Researcher: The target is a tripartite tricarboxylate transporter substrate binding protein from Alcaligenaceae.

Target sequence: MAASLAPPFPERPITIVVGFPPGGGDMLMGEIARYMGEELGQELTLDYRLGAAGNIGAASVARSARDGYTIFLAGRPNIFHRLMYDEVDYDFSFDLAPVGMVARMPFVMVTGKHSPLTSLNDVMAPAPTHSQGFTCAFSEIGTTSHILGGFLQQTVGIRLVNAPYHGVVEALADVIGGRTDLLISPLPMALPLIRSGNIKPLVVMARERAAALPAVPTTGEFRLPGAETEGWYALMAPARTPRPVIATLNRAVNAALARPGLKERLEQLAYMPAHPADNTPERLRAHLADETEKWTAVLMDRNIHPLH

Starting binder: GRQERKLTITSKKTGDTYIVHVSLEFTDEPGMWLIFFFIFTENGLLSDADVADEPVPDDDVDRVAREVTQDHIERL

Co-folded model of the target and the binder:
């Protein structure tokens, strides 16, 4: 009997589509892609397809061949794209299939080093020169920074003025320069600038303090109901990609996450990498369903609206 | 108003290679730029970030950006 061999996958390079500009959600993925490539024996490359908080890129992957060679780095803005973007032509739940979680991360409200703000209390009681509230940047409509800013305004009653940007780097630059008062930033992007003293953390959007910022209080300590959330990134493939291909991709991402030194480096940057032992496509599907239910309810029940 | 540069810098001390994204932001003073940089490992992982202490004139931005990022990388 000739040896029975399954068709090889992968037999050529794989493309990971990233829906955000460099310096956003992609920094984590570059190193993971290299380790996935070592595991798979094929190069993985990042391809930036921007627009609609990453939903243009997501839609393009949803229409790609169902063979595992084009996959998507998804985040929260993708799961409720229909609430934020009328003309994006895909359905996240039906057109994409889970491969595996990559990582989660905390968010932190920051201000510039020359800002007089030292705490969330200062933000909630603005001085007369900020009677309309402080400007609060968000990286794009539908991102975590946008939603949390809206939540603080609508549900908690904090006076903020929305300041839109095209990515976290652009927003951080204006906060450092004093042109915008606040940003609710992914902690991994903010942490090096906090440590250098170029920005100041005011509050972590969490129940418990971040290990990297033990002196910074949390929204839980201020008893702000529902302000706790983590960002996340996950790999998705086109729906109905064959199960063996999904399994191979899942094993590769988990092998990358298990690499010694990588977990430590990611944790030093305040990422919370997925745990390889329980990082299955099914666990990711459950996470995505929970996220969809939670944030749909929050957005609908609290009238958090896209900026005009 | 915003300009970007992408640098590849090899540490003289370690031989390690870094990819640096440099953002040049306007200031209130015409012709003066604030230099932001984000330092990534060659595999794309954010290693560090900082901003230059002083704005820099148009004619000097490329030279200063390279010098500041090289110096910063040697301290890693």
């Amino acid at each position: 009997m000739a040896a029975s061999l399954a068709p090889p996958f992968p037999e050529r390079p794989i493309t990971i589509v990233v829906g955000f500009p460099p310096g956003g959600g992609d920094m984590l993925m570059g190193e993971i892609a290299r380790y996935m490539g070592e595991e798979l024996g094929q190069e993985l490359t990042l391809d930036y397809r921007l627009g609609a908080a990453g939903n243009i890129g997501a839609a393009s992957v949803a229409r790609s061949a169902r063979d595992g060679y084009t996959i998507f780095l998804a985040g929260r803005p993708n799961i409720f794209h229909r609430l934020m973007y009328d003309e994006v032509d895909y359905d996240f739940s039906f057109d994409l299939a889970p491969v595996g979680m990559v990582a989660r991360m905390p968010f932190v409200m920051v201000t510039g080093k020359h800002s007089p703000l030292t705490s969330l209390n200062d933000v909630m009681a603005p001085a007369p020169t900020h009677s309309q509230g402080f400007t609060c940047a968000f990286s794009e409509i539908g991102t975590t920074s946008h939603i949390l800013g809206g939540f603080l305004q609508q549900t908690v009653g904090i006076r903020l003025v929305n300041a839109p940007y095209h990515g976290v780097v652009e927003a951080l630059a204006d906060v450092i320069g004093g042109r915008t008062d606040l940003l609710i930033s992914p902690l991994p992007m903010a942490l090096p600038l906090i440590r250098s003293g170029n920005i100041k953390p005011l509050v972590v959007m969490a129940r418990e303090r971040a290990a990297a910022l033990p002196a910074v209080p949390t929204t839980g300590e201020f008893r702000l109901p529902g302000a706790e959330t983590e960002g996340w990134y996950a790999l998705m493939a086109p729906a109905r990609t064959p199960r063996p291909v999904i399994a191979t991709l899942n094993r590769a991402v988990n092998a990358a996450l298990a690499r010694p030194g990588l977990k430590e480096r990611l944790e030093q940057l305040a990422y919370m990498p997925a745990h390889p032992a329980d990082n299955t496509p099914e666990r990711l599907r459950a996470h995505l369903a929970d996220e969809t239910e939670k944030w749909t309810a929050v957005l609908m029940d609290r009238n958090i609206h896209p900026l005009h | 108003g915003r300009q970007e540069r992408k640098l590849t810098i090899t540490s003289k001390k370690t031989g390690d290679t870094y990819i640096v994204h440099v953002s040049l932001e306007f200031t209130d003073e015409p012709g003066m730029w604030l230099i932001f940089f984000f330092i990534f490992t060659e595999n794309g992982l954010l290693s560090d970030a900082d901003v230059a202490d002083e704005p820099v004139p148009d004619d000097d931005v490329d030279r200063v950006a390279r010098e500041v990022t090289q110096d910063h990388i040697e301290r890693l």

Modeller: Every structure here is a computed model, and every binding outcome is a prediction from those models rather than a measurement.

Researcher: Does E to L at position 25 make a stronger or weaker binder than the starting sequence?

Modeller: Weaker, by prediction, so the start remains the parent sequence. Binder E25, on strand 2, rests against target A173 near the like-charged D174. Leucine should remove that repulsion, yet the variant has no reliable pose, so the contacts don't explain the result.

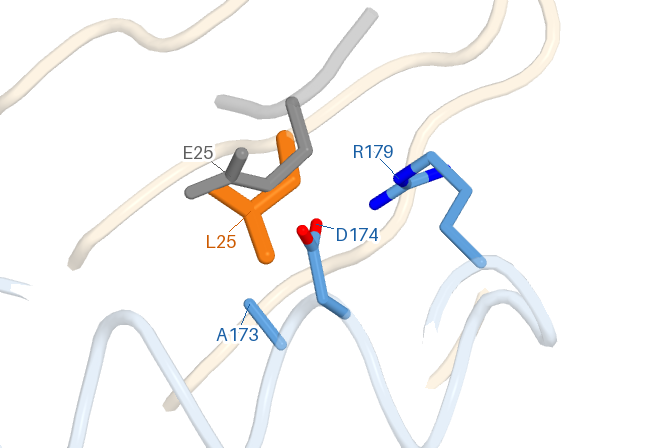
E to L at position 25 near target A173, D174 and R179, with the old side chain gray, the new one orange and target residues blue. Here and below, any dashes link polar atoms that lie close in one sampled model; some don't hold up in repeat predictions, and the text doesn't count them.

Researcher: Does N to Y at position 43 compromise recognition of the target?

Modeller: Yes, predicted recognition suffers. The binder's loop residue N43 touches target E31 and R34 and shares a backbone hydrogen bond with E31. A bulky ring may disturb that close approach, though the variant's placement is uncertain.

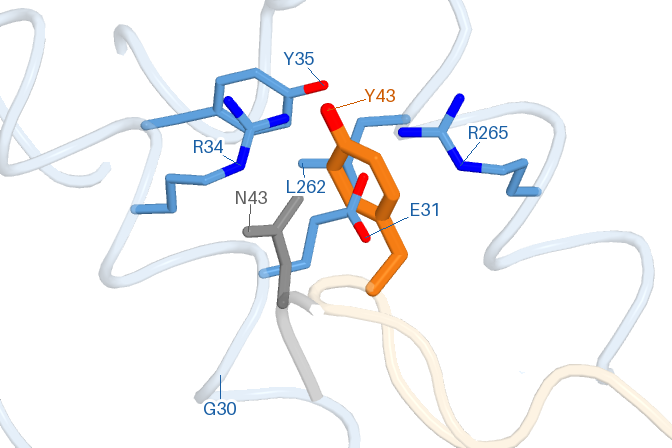
N to Y at position 43, near target G30, E31 and R34.

Researcher: Before I order L to W at position 46 with V to I at position 51, does the pair hurt binding?

Modeller: Yes, modelled binding drops. Binder L46 contacts target M27 and M189, while binder V51 meets target I176 and N198. Both mutations add bulk and no dependable pose emerges, but neither can be blamed individually.

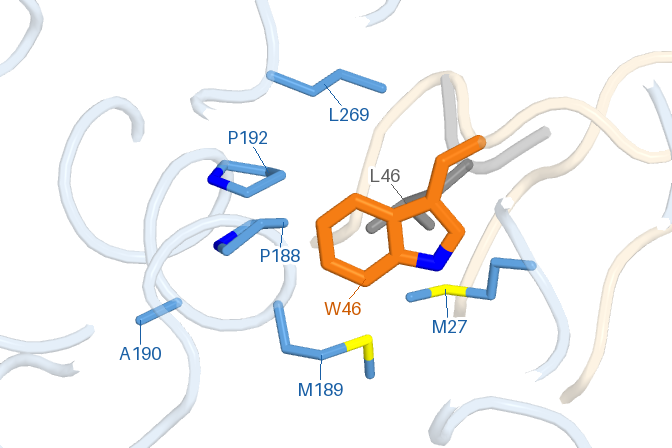
L to W at position 46, near target M27, M189 and P192.

Researcher: With just L to V at position 46, is the target bound more or less tightly?

Modeller: Less tightly, the prediction says. The pose is unresolved, but the shorter valine may fail to reach the two target methionines that leucine touches from its loop.

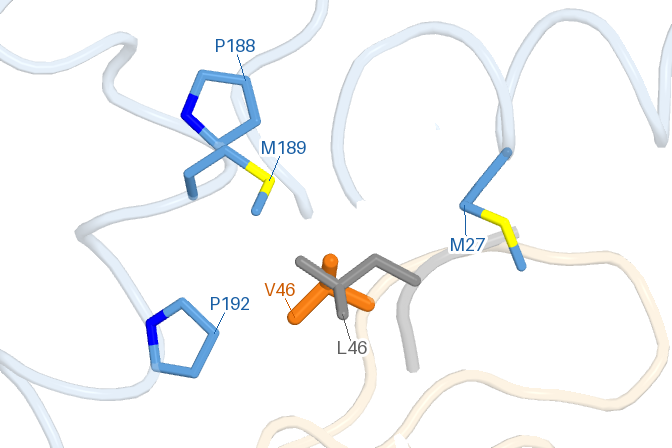
L to V at position 46, beside target M27 and M189.

Researcher: Is binding stronger or weaker with D to M at position 50?

Modeller: It is expected to be weaker. Binder D50, on strand 4, hydrogen bonds to target S196 and N198. Methionine is a poor partner for those polar groups, which may be why the variant cannot be placed reliably.

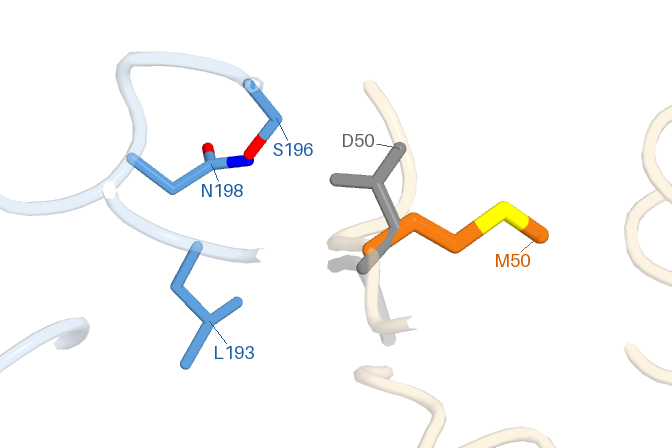
D to M at position 50, near target S196 and N198.

Researcher: Does N to E at position 43 impair recognition?

Modeller: Yes, in the model it does. There is no trustworthy pose to inspect, but a negative charge beside target E31 could be repelled, despite target R34 nearby.

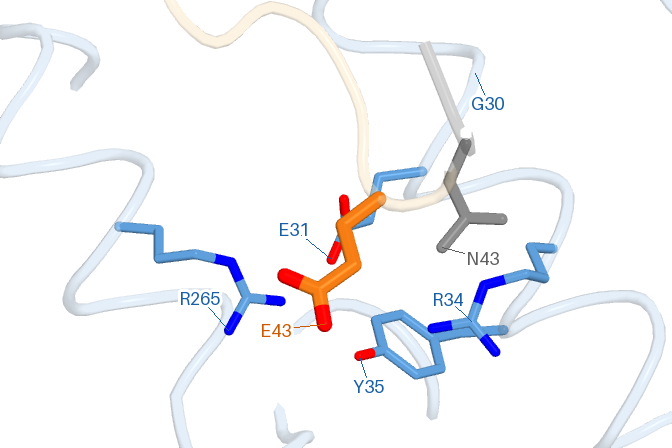
N to E at position 43, beside target E31 and R34.

Researcher: Would ordering E to L at position 25 together with F to P at position 26 cost me binding?

Modeller: No, predicted binding improves greatly, and this becomes the parent sequence. Binder L25 lies against target A173 and I176, replacing an acid near D174 with hydrophobic packing on that helix. Binder L46 also gains target P192. Since L25 alone fares worse, its benefit appears to depend on the proline. Binder P26 only grazes target R179, as the phenylalanine does, so it may act by shaping the strand.

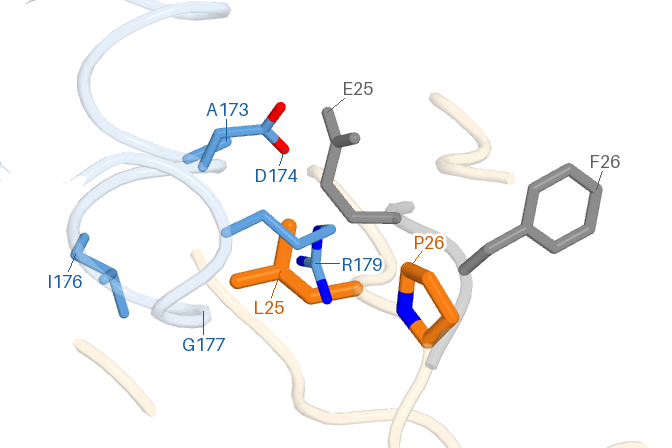
E to L at position 25 and F to P at position 26, with target A173, I176 and R179.

Researcher: On this parent sequence, does N to Y at position 43 tighten or loosen binding?

Modeller: Computed binding is far looser. Here binder N43 touches target G30 and hydrogen bonds to E31, including backbone to backbone. Tyrosine gives this up to lean on target R34, apparently a poor exchange.

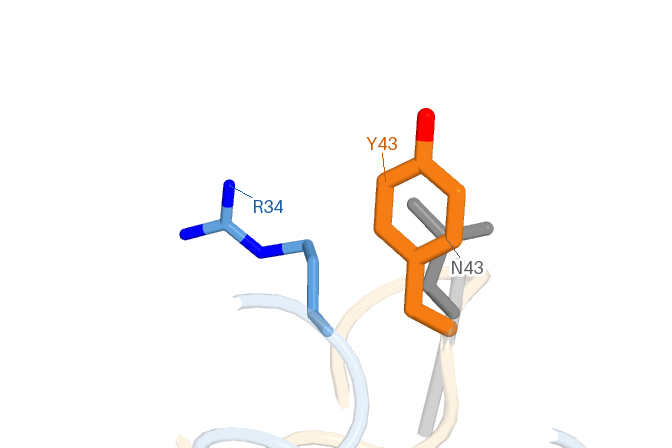
N to Y at position 43, with target R34.

Researcher: Is the variant with F to W at position 38 a stronger or weaker binder?

Modeller: Weaker, as modelled. On strand 3, tryptophan keeps phenylalanine's contacts with target V169, L172 and M189 and adds L193. Elsewhere, binder R2 stops packing against target E170, binder L45 loses a backbone hydrogen bond to target M27, and binder L46 leaves target P192. The larger ring may nudge the binder out of position.

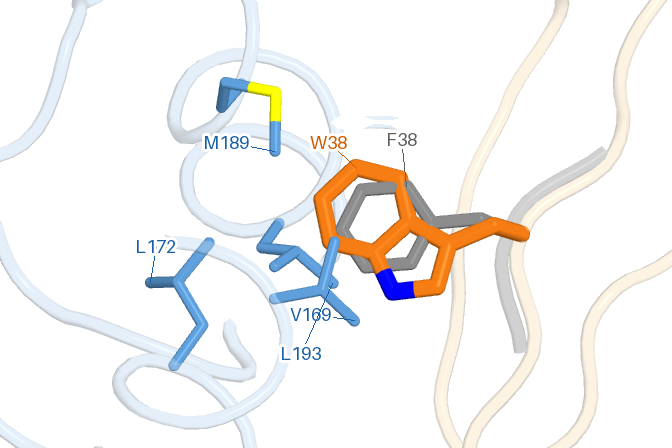
F to W at position 38, among target V169, L172, M189 and L193.

Researcher: Is recognition compromised by D to I at position 50?

Modeller: Yes, severely, according to the prediction. Isoleucine's side chain cannot replace the hydrogen bond to target N198, and the pose becomes uncertain. Together with the methionine round, this suggests the site needs a polar partner.

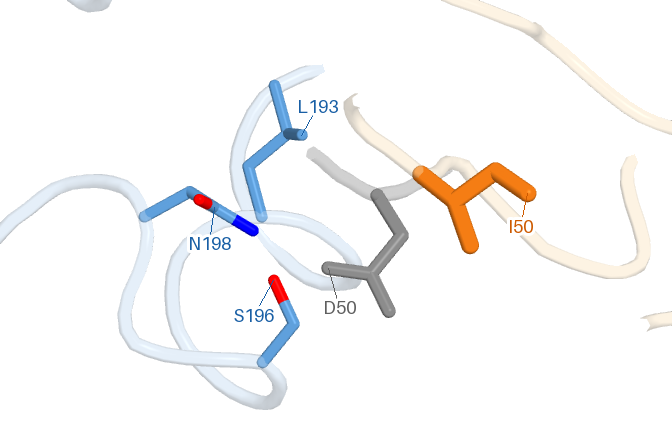
D to I at position 50, near target L193, S196 and N198.

Researcher: Before F to W at position 36 and F to V at position 40 go into one order, do they hurt binding?

Modeller: Yes, expected binding falls sharply. On strand 3, binder F36 contacts target L172, A173, I176 and L193, and binder F40 contacts target M27. Crowding at one site or lost packing at the other is plausible, but the mutations come together and yield no convincing pose.

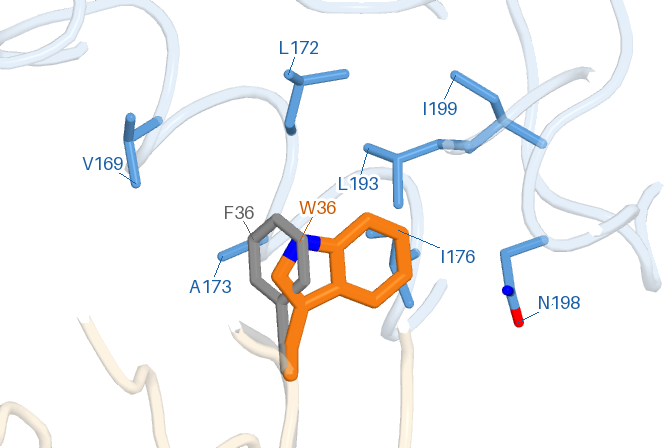
F to W at position 36, near target L172, A173, I176 and L193.

Researcher: Does R to K at position 2 raise or lower affinity?

Modeller: It lowers predicted affinity. Binder R2, in a loop, forms salt bridges with target E170 and D174. Lysine keeps the charge but holds no lasting contact, so arginine's reach and forked tip probably matter.

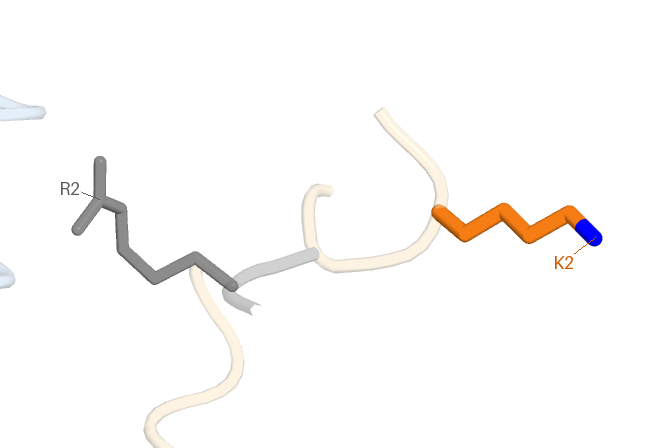
R to K at position 2 of the binder.

Researcher: Does A to L at position 49 strengthen or weaken binding?

Modeller: It weakens modelled binding greatly. Binder A49, on strand 4, fits against target P192 and L193. The variant has no clear placement, and I infer there is too little room for leucine.

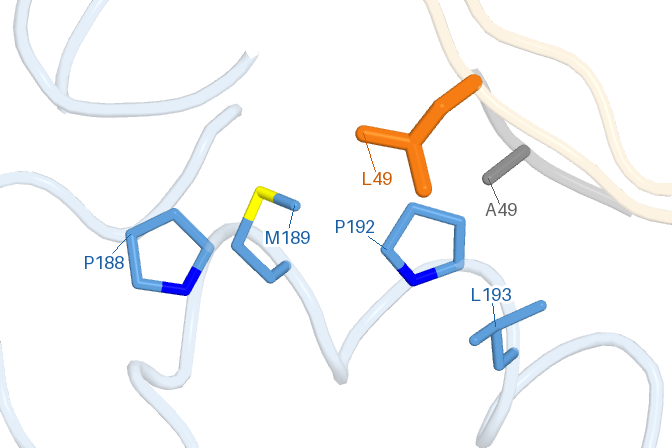
A to L at position 49, beside target P192 and L193.

Researcher: Does recognition suffer with L to Y at position 25?

Modeller: Yes, it is predicted to be far worse. Binder L25 sits against target A173 and I176, where a large ring with a polar tip may not fit. No reliable pose is available to confirm that.

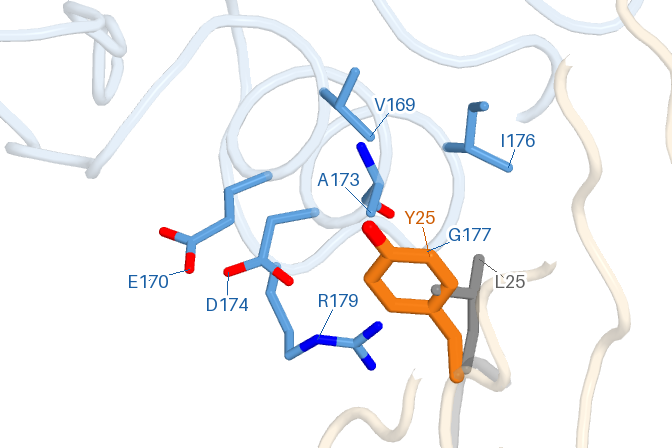
L to Y at position 25, near target A173, D174 and I176.

Researcher: If I order F to V at position 36, does binding suffer?

Modeller: No, computed binding improves, and the mutation joins the parent sequence. Valine keeps only target I176, giving up L172, A173 and L193. Binder R2 now packs against target D174 and loses its E170 salt bridge, binder A49 leaves target P192, and binder E4 approaches the like-charged target E170. These contacts don't explain the gain, though a smaller residue may let the sheet settle more comfortably.

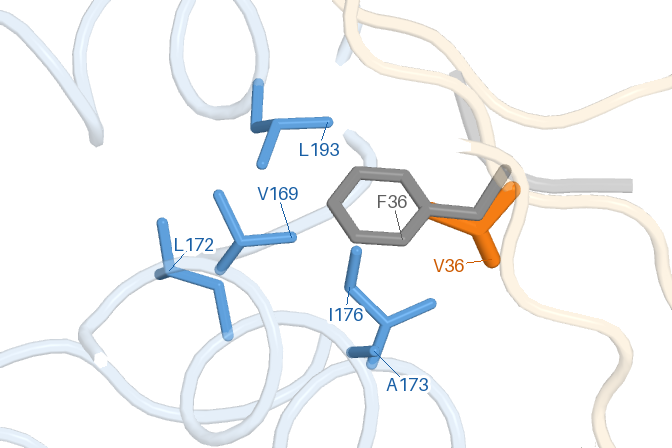
F to V at position 36, with target L172, A173, I176 and L193.

Researcher: Is the target held more or less tightly with S to L at position 47?

Modeller: More tightly, by prediction, so this mutation is also kept. Binder S47, on strand 4, has no stable contact, and leucine only brushes target R265 and L269. The benefit may be indirect: binder T41 gains a hydrogen bond to target E31, binder N43 packs against that same glutamate, and binder L45 reaches target Y271 while losing its backbone bond to M27.

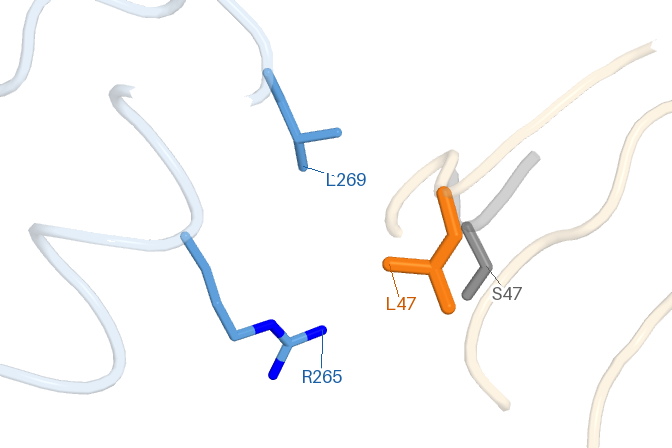
S to L at position 47, near target R265 and L269.

Researcher: Which design is best overall?

Modeller: The one carrying L25, P26, V36 and L47, which has a confidently modelled interface and is predicted to bind far better than the start: GRQERKLTITSKKTGDTYIVHVSLLPTDEPGMWLIVFFIFTENGLLLDADVADEPVPDDDVDRVAREVTQDHIERL

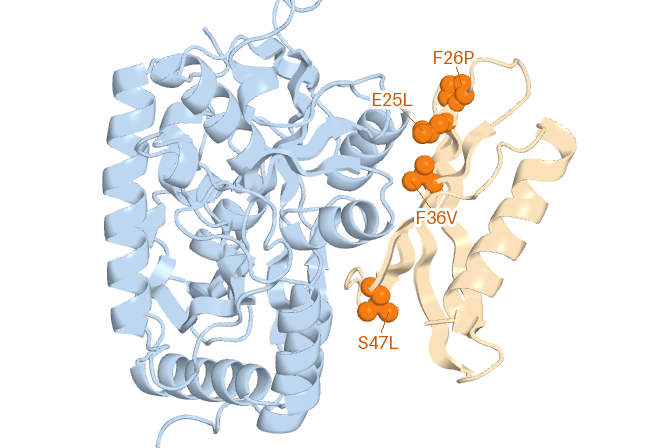
The final complex, with the target pale blue, the binder pale orange and side chains that differ from the start as orange spheres.

Researcher: What does this target want from a binder?

Modeller: The predictions favor a hydrophobic face with carefully sized side chains. Binder L25, V36, F38 and V51 cover target V169, L172, A173 and I176, with L25 favored when P26 accompanies it. A small binder A49 suits target L193. Binder L45 meets target L28, L266, L269 and Y271, binder L46 meets target M189, and leucine is preferred to serine at position 47.

Around that face they favor polar anchors: binder R2 for target D174, binder T41 and N43 for target E31, and binder D50 for target S196 and N198.

They disfavor tyrosine at binder position 25, tryptophan at 38, leucine at 49 and the shorter valine at 46. The same goes for lysine at 2, tyrosine or glutamate at 43, and hydrophobic replacements at 50. At positions 36 and 38, the side chain that touches more of the target gives the poorer prediction, so fit appears to matter more than bulk.